Student: What surface does this minibinder cover on its target, the RNA 2',3'-cyclic phosphodiesterase from Pseudomonas?

The target sequence is: MPTPSLRLFFALPLPGSIASAMANWRDTLDCGGQPVAVTNLHLTLAFLGSQPSERLDDLFALADGIRADAFPLHLDRLGLWQQGLLHLAPSQPPAALRDLAATLVERLDAAGFPQERRAYRPHVTLARRARRLPEGAPQTFDWVADRFTLFSSENQEDRLHYRAVHSWPLRADDSNARFTQ

The 93-residue starting binder is: GESERGNTLTSTVEVPESEAAAVADALVKAYGDDKDVESLEVRIEDAPRPGYKNVYYRIRYKDLEAAGEPSLQEDLADDAENIIDKARAAAEQ

In silico complex, binder last:
């Protein structure tokens, strides 16, 4: 009874203008790596790996139940991890970001999608197999996360491509005093 | 062991028989002497679909948890996929 499998992850997409600016800046860095395509730049919330496509409705249902407010992102720290993973990250991740990722992980685990127990360290991967961490202060990027998206990793014409399967809005915050309601 | 997450990538890719050796060789070349890889297993297995093979691979990375690095499962999976895609494209020539 084999069903097609999809390699899935939940993420915050970047606005097109931010993604373009980030890729242009990254391309000035001469890091020696393989750049992530501009259309593939994203900030992961939860990785699912390979899943049967018949499980998509379970994922839609658990994500449909999430209520979270939009929040600002400020990416300001350039780093290099193992395998030459060059990345840009928020030095001060918003609590709302950590809470959204934690909520997703909890619901995924409860629904039978095992999740890792390591600390969540949000980042946008800029390049893979980079040979060096560029010196100097990175350019910073600011935007408001207004949705989260389920992506499928796919090969398209011999290129890795992330297809948006479904998106959920984050609610606009029109008051800094929302708690008092 | 095998239940470790975040530092072990296990997967299988179905490819035309003519591409299987190239894909397996590319995986061995990319990860076989990688200082961050603790162990590598690559096998070519029969696939149910005629004319195809399954290339199985298991890559166990050294755990760098003490260095404060997060789980890189997504990025490691993408790295392997890029290696495979490049090998397949070259073999189709």
């Amino acid at each position: 009874m084999p069903t097609p499998s999809l390699r899935l992850f939940f993420a915050l997409p970047l606005p097109g203008s931010i993604a373009s600016a980030m890729a242009n800046w990254r391309d000035t860095l001469d890091c020696g790596g393989q750049p992530v395509a501009v259309t593939n730049l994203h900030l992961t919330l939860a990785f699912l790996g390979s899943q049967p496509s018949e499980r998509l409705d379970d994922l839609f249902a658990l994500a449909d139940g999430i209520r979270a407010d939009a929040f600002p992102l400020h990416l300001d720290r350039l780093g290099l991890w193992q395998q030459g993973l060059l990345h840009l990250a928020p030095s001060q991740p918003p609590a709302a970001l950590r809470d959204l990722a934690a909520t997703l992980v909890e619901r995924l685990d409860a629904a039978g999608f095992p999740q890792e127990r390591r600390a969540y360290r949000p980042h946008v991967t800029l390049a893979r197999r980079a040979r060096r961490l560029p010196e100097g202060a990175p350019q910073t990027f600011d935007w408001v996360a207004d949705r989260f998206t389920l992506f499928s990793s796919e090969n398209q014409e011999d290129r890795l491509h992330y297809r948006a399967v479904h998106s959920w809005p984050l609610r606009a915050d029109d008051s800094n005093a929302r708690f008092t309601q | 062991g095998e239940s470790e997450r975040g530092n072990t990538l296990t997967s299988t890719v179905e490819v035309p028989e003519s591409e299987a050796a190239a894909v397996a060789d590319a995986l061995v070349k990319a990860y076989g002497d990688d200082k961050d890889v603790e162990s590598l297993e690559v096998r070519i297995e029969d696939a149910p679909r005629p004319g195809y093979k399954n290339v199985y691979y298991r890559i166990r990375y050294k755990d760098l948890e003490a260095a404060g690095e997060p789980s890189l499962q997504e990025d490691l999976a993408d790295d392997a996929e890029n290696i495979i895609d490049k090998a397949r494209a070259a073999a189709e020539q």

Tutor: It covers a set of strands and neighbouring loops, where arginines mix with histidines, threonines and aromatic residues. The binder meets them mainly through its second helix and the loop before it. Every structure and outcome we discuss comes from computational prediction and assessment of the interface, with nothing measured.

Student: What does Glu69Gly do, in that loop?

Tutor: Computed binding goes up, and this mutant becomes the working design. Glu69 only grazes the target's Trp81, Gln82 and Arg118, and glycine has no steady contact. Elsewhere, binder Asp36 gains a hydrogen bond to target Gln82, while salt bridges to Arg118 disappear. Glycine's flexibility may let the loop settle differently.

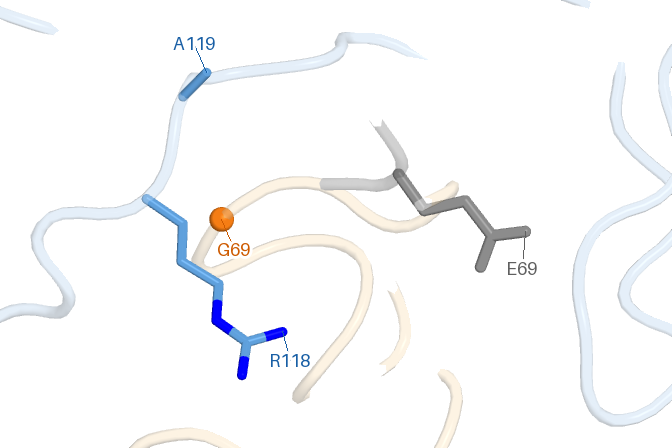
Glu69Gly near target Arg118 and Ala119, with the old binder overlaid on the new pose, the old residue gray, the new one orange and target residues blue. Here and below, any dashes link polar atoms that lie close in one sampled model; some don't hold up in repeat predictions, and the text doesn't count them.

Student: And Asp85Leu, in the second helix?

Tutor: By the model, this mutant is more likely to bind, so the substitution is kept. Aspartate hydrogen-bonds to the target's Asn155 and Leu160 backbone, but lies against its Asp158. Leucine nestles against target Asn155, Asp158, Arg159 and Leu160. A nonpolar side chain probably suits this patch better than one acid beside another.

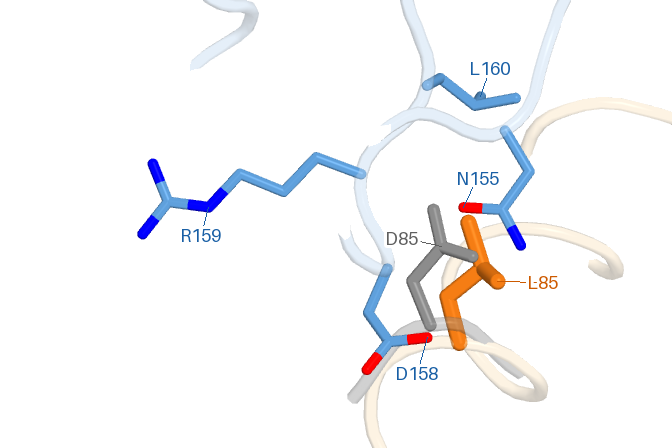
Asp85Leu with target Asn155, Asp158, Arg159 and Leu160.

Student: What about Asp79His, on the same helix?

Tutor: Computed binding goes down, and Asp79 stays. Its salt bridge with target Arg129 gives way to a hydrogen bond and packing from histidine. The mostly neutral ring seems a poor replacement for a negative charge there.

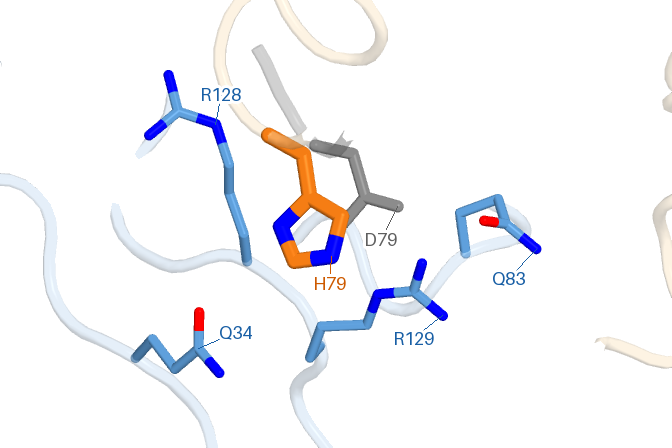
Asp79His with target Gln34, Gln83, Arg128 and Arg129.

Student: How does Asn82Glu fare, a turn further along?

Tutor: Computed binding is about level, so the working design keeps Asn82. Asparagine just brushes target Arg128 and Leu160, whereas glutamate forms a salt bridge with the arginine and rests on the leucine. However, binder Asp75 loses its hydrogen bond to target Thr125, and such losses may offset the gain.

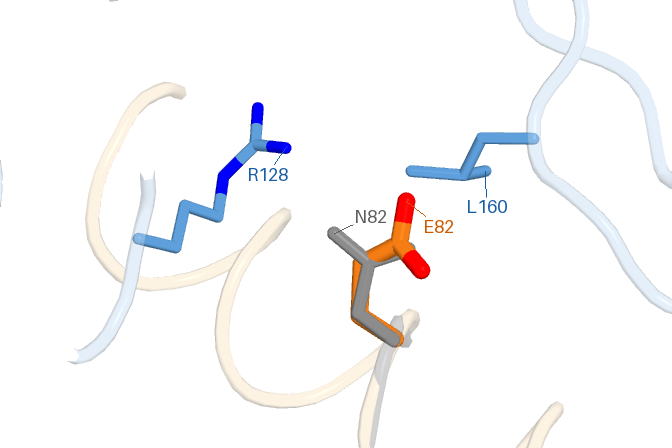
Asn82Glu with target Arg128 and Leu160.

Student: Suppose Ala30Glu, in the first helix, comes with Asp78Trp, in the second?

Tutor: That mutant is less likely to bind, by the model, and neither substitution is kept. Glu30 turns a faint contact with target Arg129 into a salt bridge. Trp78 lies against target Phe9, Arg128, Leu160 and Tyr162 and still hydrogen-bonds to the tyrosine, but lacks aspartate's salt bridges to Arg7 and Arg128. Losing that charge is a plausible cause, though the two substitutions cannot be separated.

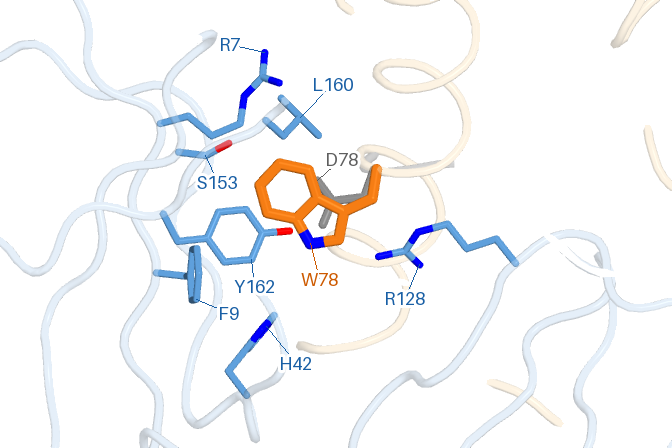
Asp78Trp with target Arg7, Phe9, Arg128, Leu160 and Tyr162.

Student: What happens with Asp75Ile and Leu85Asn, both in the second helix?

Tutor: Computed binding goes down sharply, so the working design stands. Asp75 hydrogen-bonds to target His123 and Thr125. Isoleucine's side chain cannot, and only leans on the target's Gln83 and Leu85. At the binder's own position 85, asparagine hydrogen-bonds to target Asn155 but gives up the packing on Arg159 and Leu160. The whole binder shifts, and either substitution could contribute.

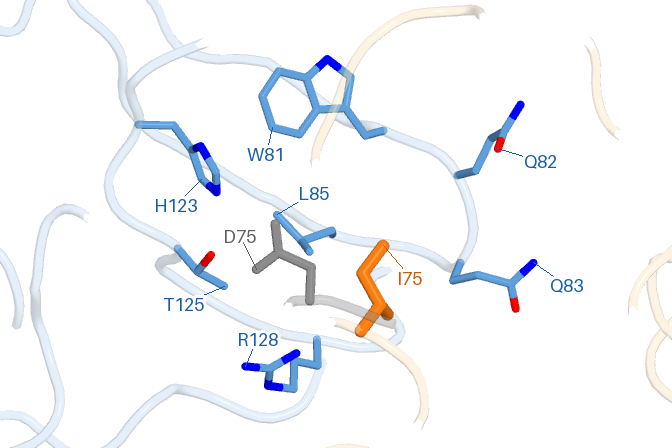
Asp75Ile with target Gln83, Leu85, His123, Thr125 and Arg128.

Student: And Asp75Leu with Ile83Tyr, along that helix?

Tutor: The model makes this mutant far less likely to bind, and it is set aside. Leucine also trades the hydrogen bonds to target His123 and Thr125 for contact with Gln83, and the binder again moves. Binder residue 83 hardly reaches target Arg129 in either form. The shared loss suggests that Asp75 is a polar anchor, although neither mutant changes it alone.

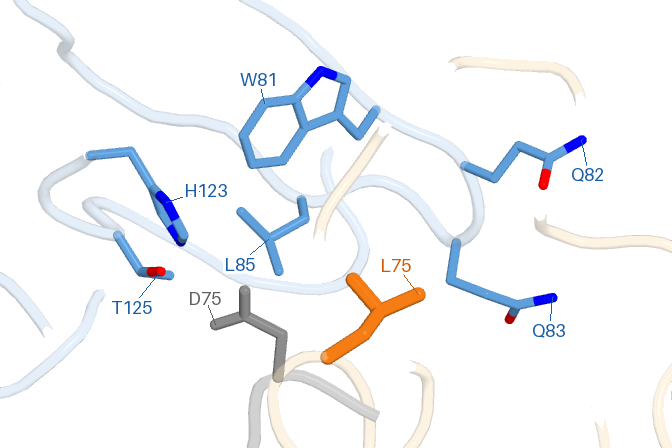
Asp75Leu with target Gln83, Leu85, His123 and Thr125.

Student: Back in the loop, what does Ala67Leu do?

Tutor: Computed binding goes up, and Leu67 joins the working design. Alanine skims target Gln82 and leucine skims target Arg121, so the local contacts do not explain it. The effect may be indirect: binder Glu74 and Asp78 gain contacts with target Tyr162, and binder Gly6 gains a backbone hydrogen bond to target Glu116.

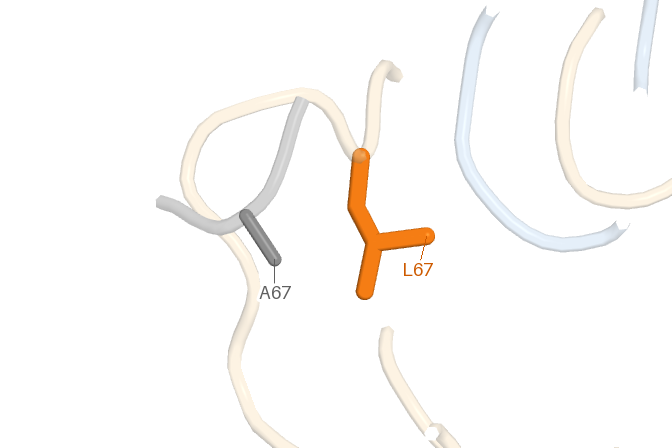
Ala67Leu, with the old binder overlaid on the new pose and no target residue near enough to draw.

Student: What about Glu4Phe, in the first strand, with Glu92Arg, at the end of the second helix?

Tutor: Together they make the design more likely to bind, by the model, and both carry forward. Glu4 has no steady partner, while phenylalanine sits against target Phe47. Glu92 puts a negative charge near target Asp158, while arginine forms a salt bridge with it. Binder Glu2 also engages target Arg7 and Ser50. Both substitutions make chemical sense, so neither gets sole credit.

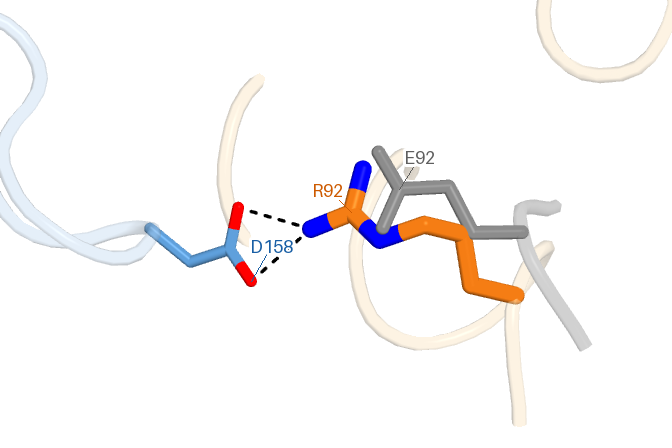
Glu92Arg with target Asp158.

Student: How about Gly6Asp, in a loop, with Leu85Ile in the second helix?

Tutor: Computed binding hardly moves, and neither is adopted. Asp6 keeps glycine's backbone hydrogen bond to target Glu116, loses the one to Arg118, and brings like charges together at Glu116. Ile85 covers the same target residues as leucine, which suggests that either nonpolar shape fits.

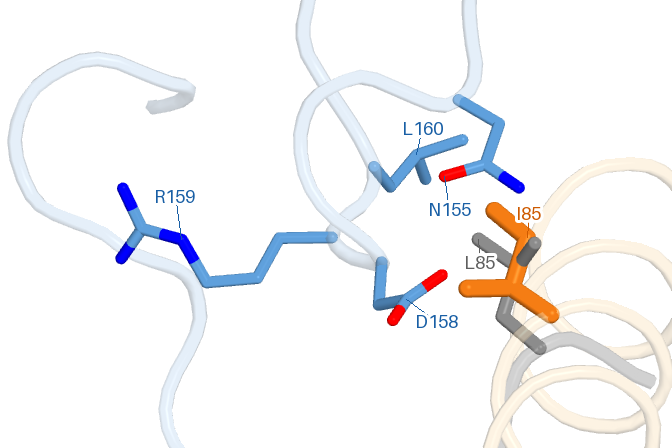
Leu85Ile with target Asn155, Asp158, Arg159 and Leu160.

Student: What does Pro70Ser do, where the second helix begins?

Tutor: By the model, it is about as likely to bind, so proline stays. Proline rests against target Ala46 and Phe47, while serine touches Arg118 and hydrogen-bonds to the Ala119 backbone. The polar contacts appear to make up for the lost nonpolar ones.

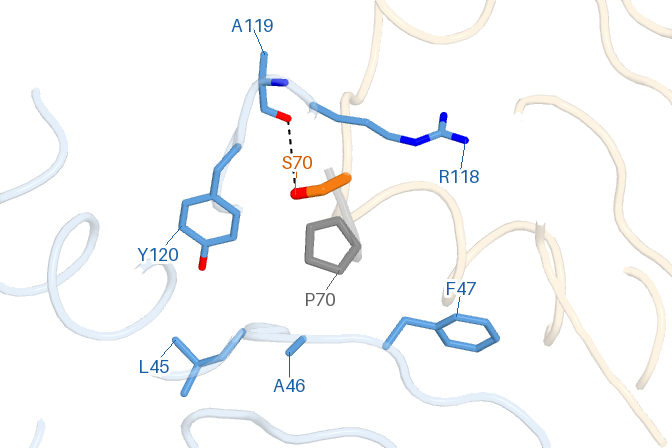
Pro70Ser with target Ala46, Phe47, Arg118 and Ala119.

Student: And Asp63Gln, in the loop before that helix?

Tutor: Computed binding is essentially unchanged, and Asp63 remains. In the working design it only brushes target Gln82, and glutamine finds no lasting partner, so there is probably little to gain or lose.

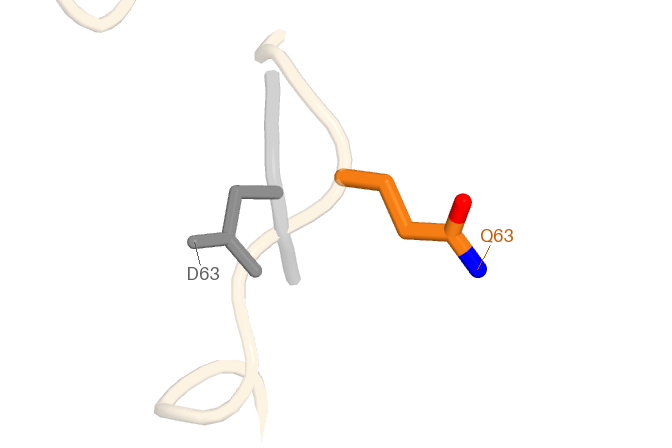
Asp63Gln, with no target residue near enough to draw.

Student: What does Asn82Glu do in the present working design?

Tutor: Again computed binding holds about steady, and asparagine is retained. Both side chains lie on target Leu160, and glutamate adds the salt bridge to Arg128. An extra charge pair need not help, perhaps because charged groups must shed water to meet.

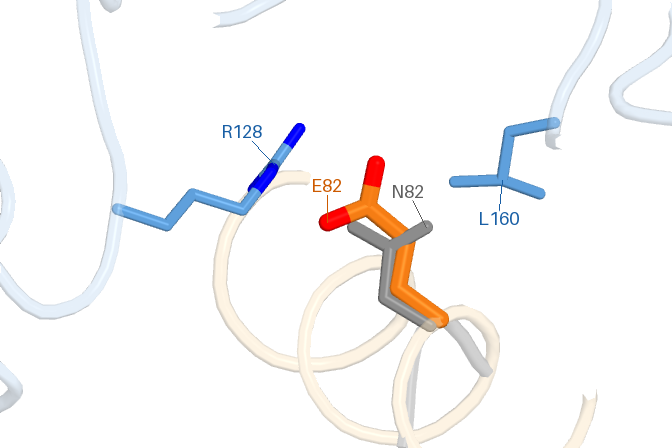
Asn82Glu beside target Arg128 and Leu160.

Student: What about Ala77Lys, within the second helix?

Tutor: Computed binding goes down, so Ala77 stays. Alanine fits against target Phe47, whereas lysine lies against the positively charged Arg7. Binder Phe4 also leaves target Phe47, and binder Glu2 loses its hydrogen bonds to target Ser50. Both repulsion and bulk may be responsible.

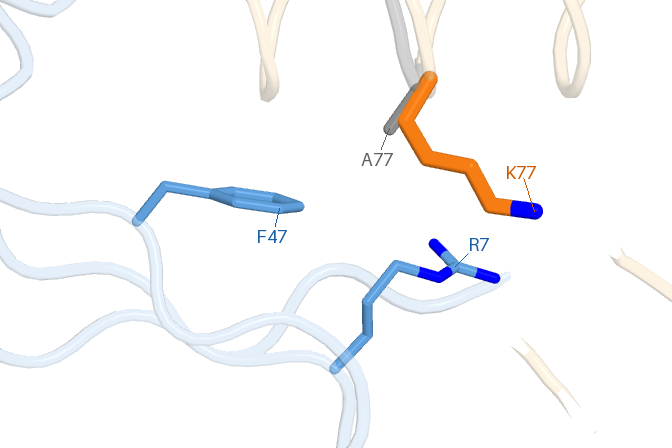
Ala77Lys with target Arg7 and Phe47.

Student: And Ser71Phe, near the start of that helix?

Tutor: This mutant is less likely to bind, by the model, and is not kept. Serine tucks against target Thr44 and hydrogen-bonds to the Arg121 backbone. Phenylalanine lacks the hydroxyl and lies on target Arg118 instead. Binder Glu2 and Phe4 lose their holds on target Ser50 and Phe47 here too. The ring may be too large for serine's place.

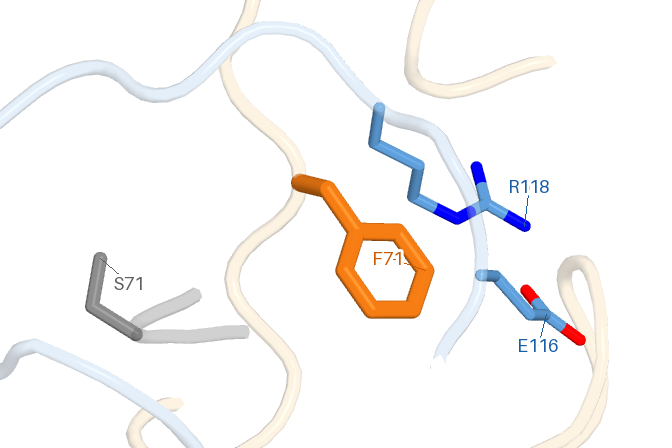
Ser71Phe near target Glu116 and Arg118, with the old binder overlaid on the new pose.

Student: Which design comes out best overall?

Tutor: The one carrying Glu4Phe, Ala67Leu, Glu69Gly, Asp85Leu and Glu92Arg. Its computed binding is far above that of the start, and its interface is predicted with confidence.

Its sequence is: GESFRGNTLTSTVEVPESEAAAVADALVKAYGDDKDVESLEVRIEDAPRPGYKNVYYRIRYKDLEALGGPSLQEDLADDAENIILKARAAARQ

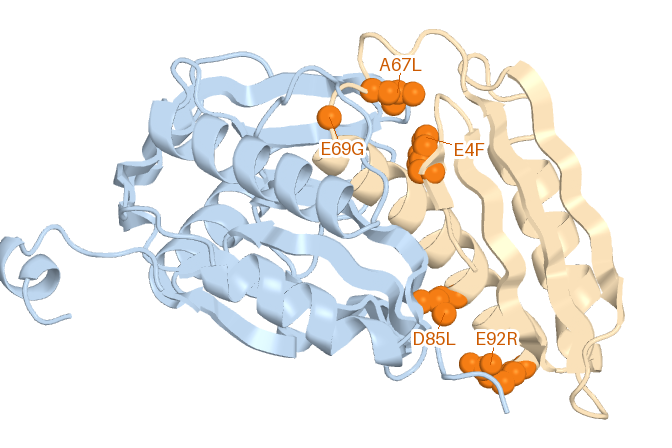
The final complex, with the target pale blue, the binder pale orange and the side chains that differ from the start as orange spheres.

Student: So what does this target want from a binder?

Tutor: The predictions favor a helix with an acidic face. Binder Glu74, never varied here, hydrogen-bonds to target His42, Thr44 and Tyr162. Binder Asp75 engages target His123, Thr125 and Arg128, while binder Asp78 and Asp79 pair with target Arg7 and Arg129 respectively.

Around that core, they favor small binder residues at 71 and 77, a nonpolar one at 85, and leucine at 67 with glycine at 69 in the loop. An aromatic ring at 4 against target Phe47 and a positive charge at 92 facing target Asp158 are favored as a pair.

The predictions argue against bulk at 71, a long positive side chain at 77 and removing the charge at 79. Judging from the double mutants, hydrophobic replacements for Asp78 and especially Asp75 are also best avoided.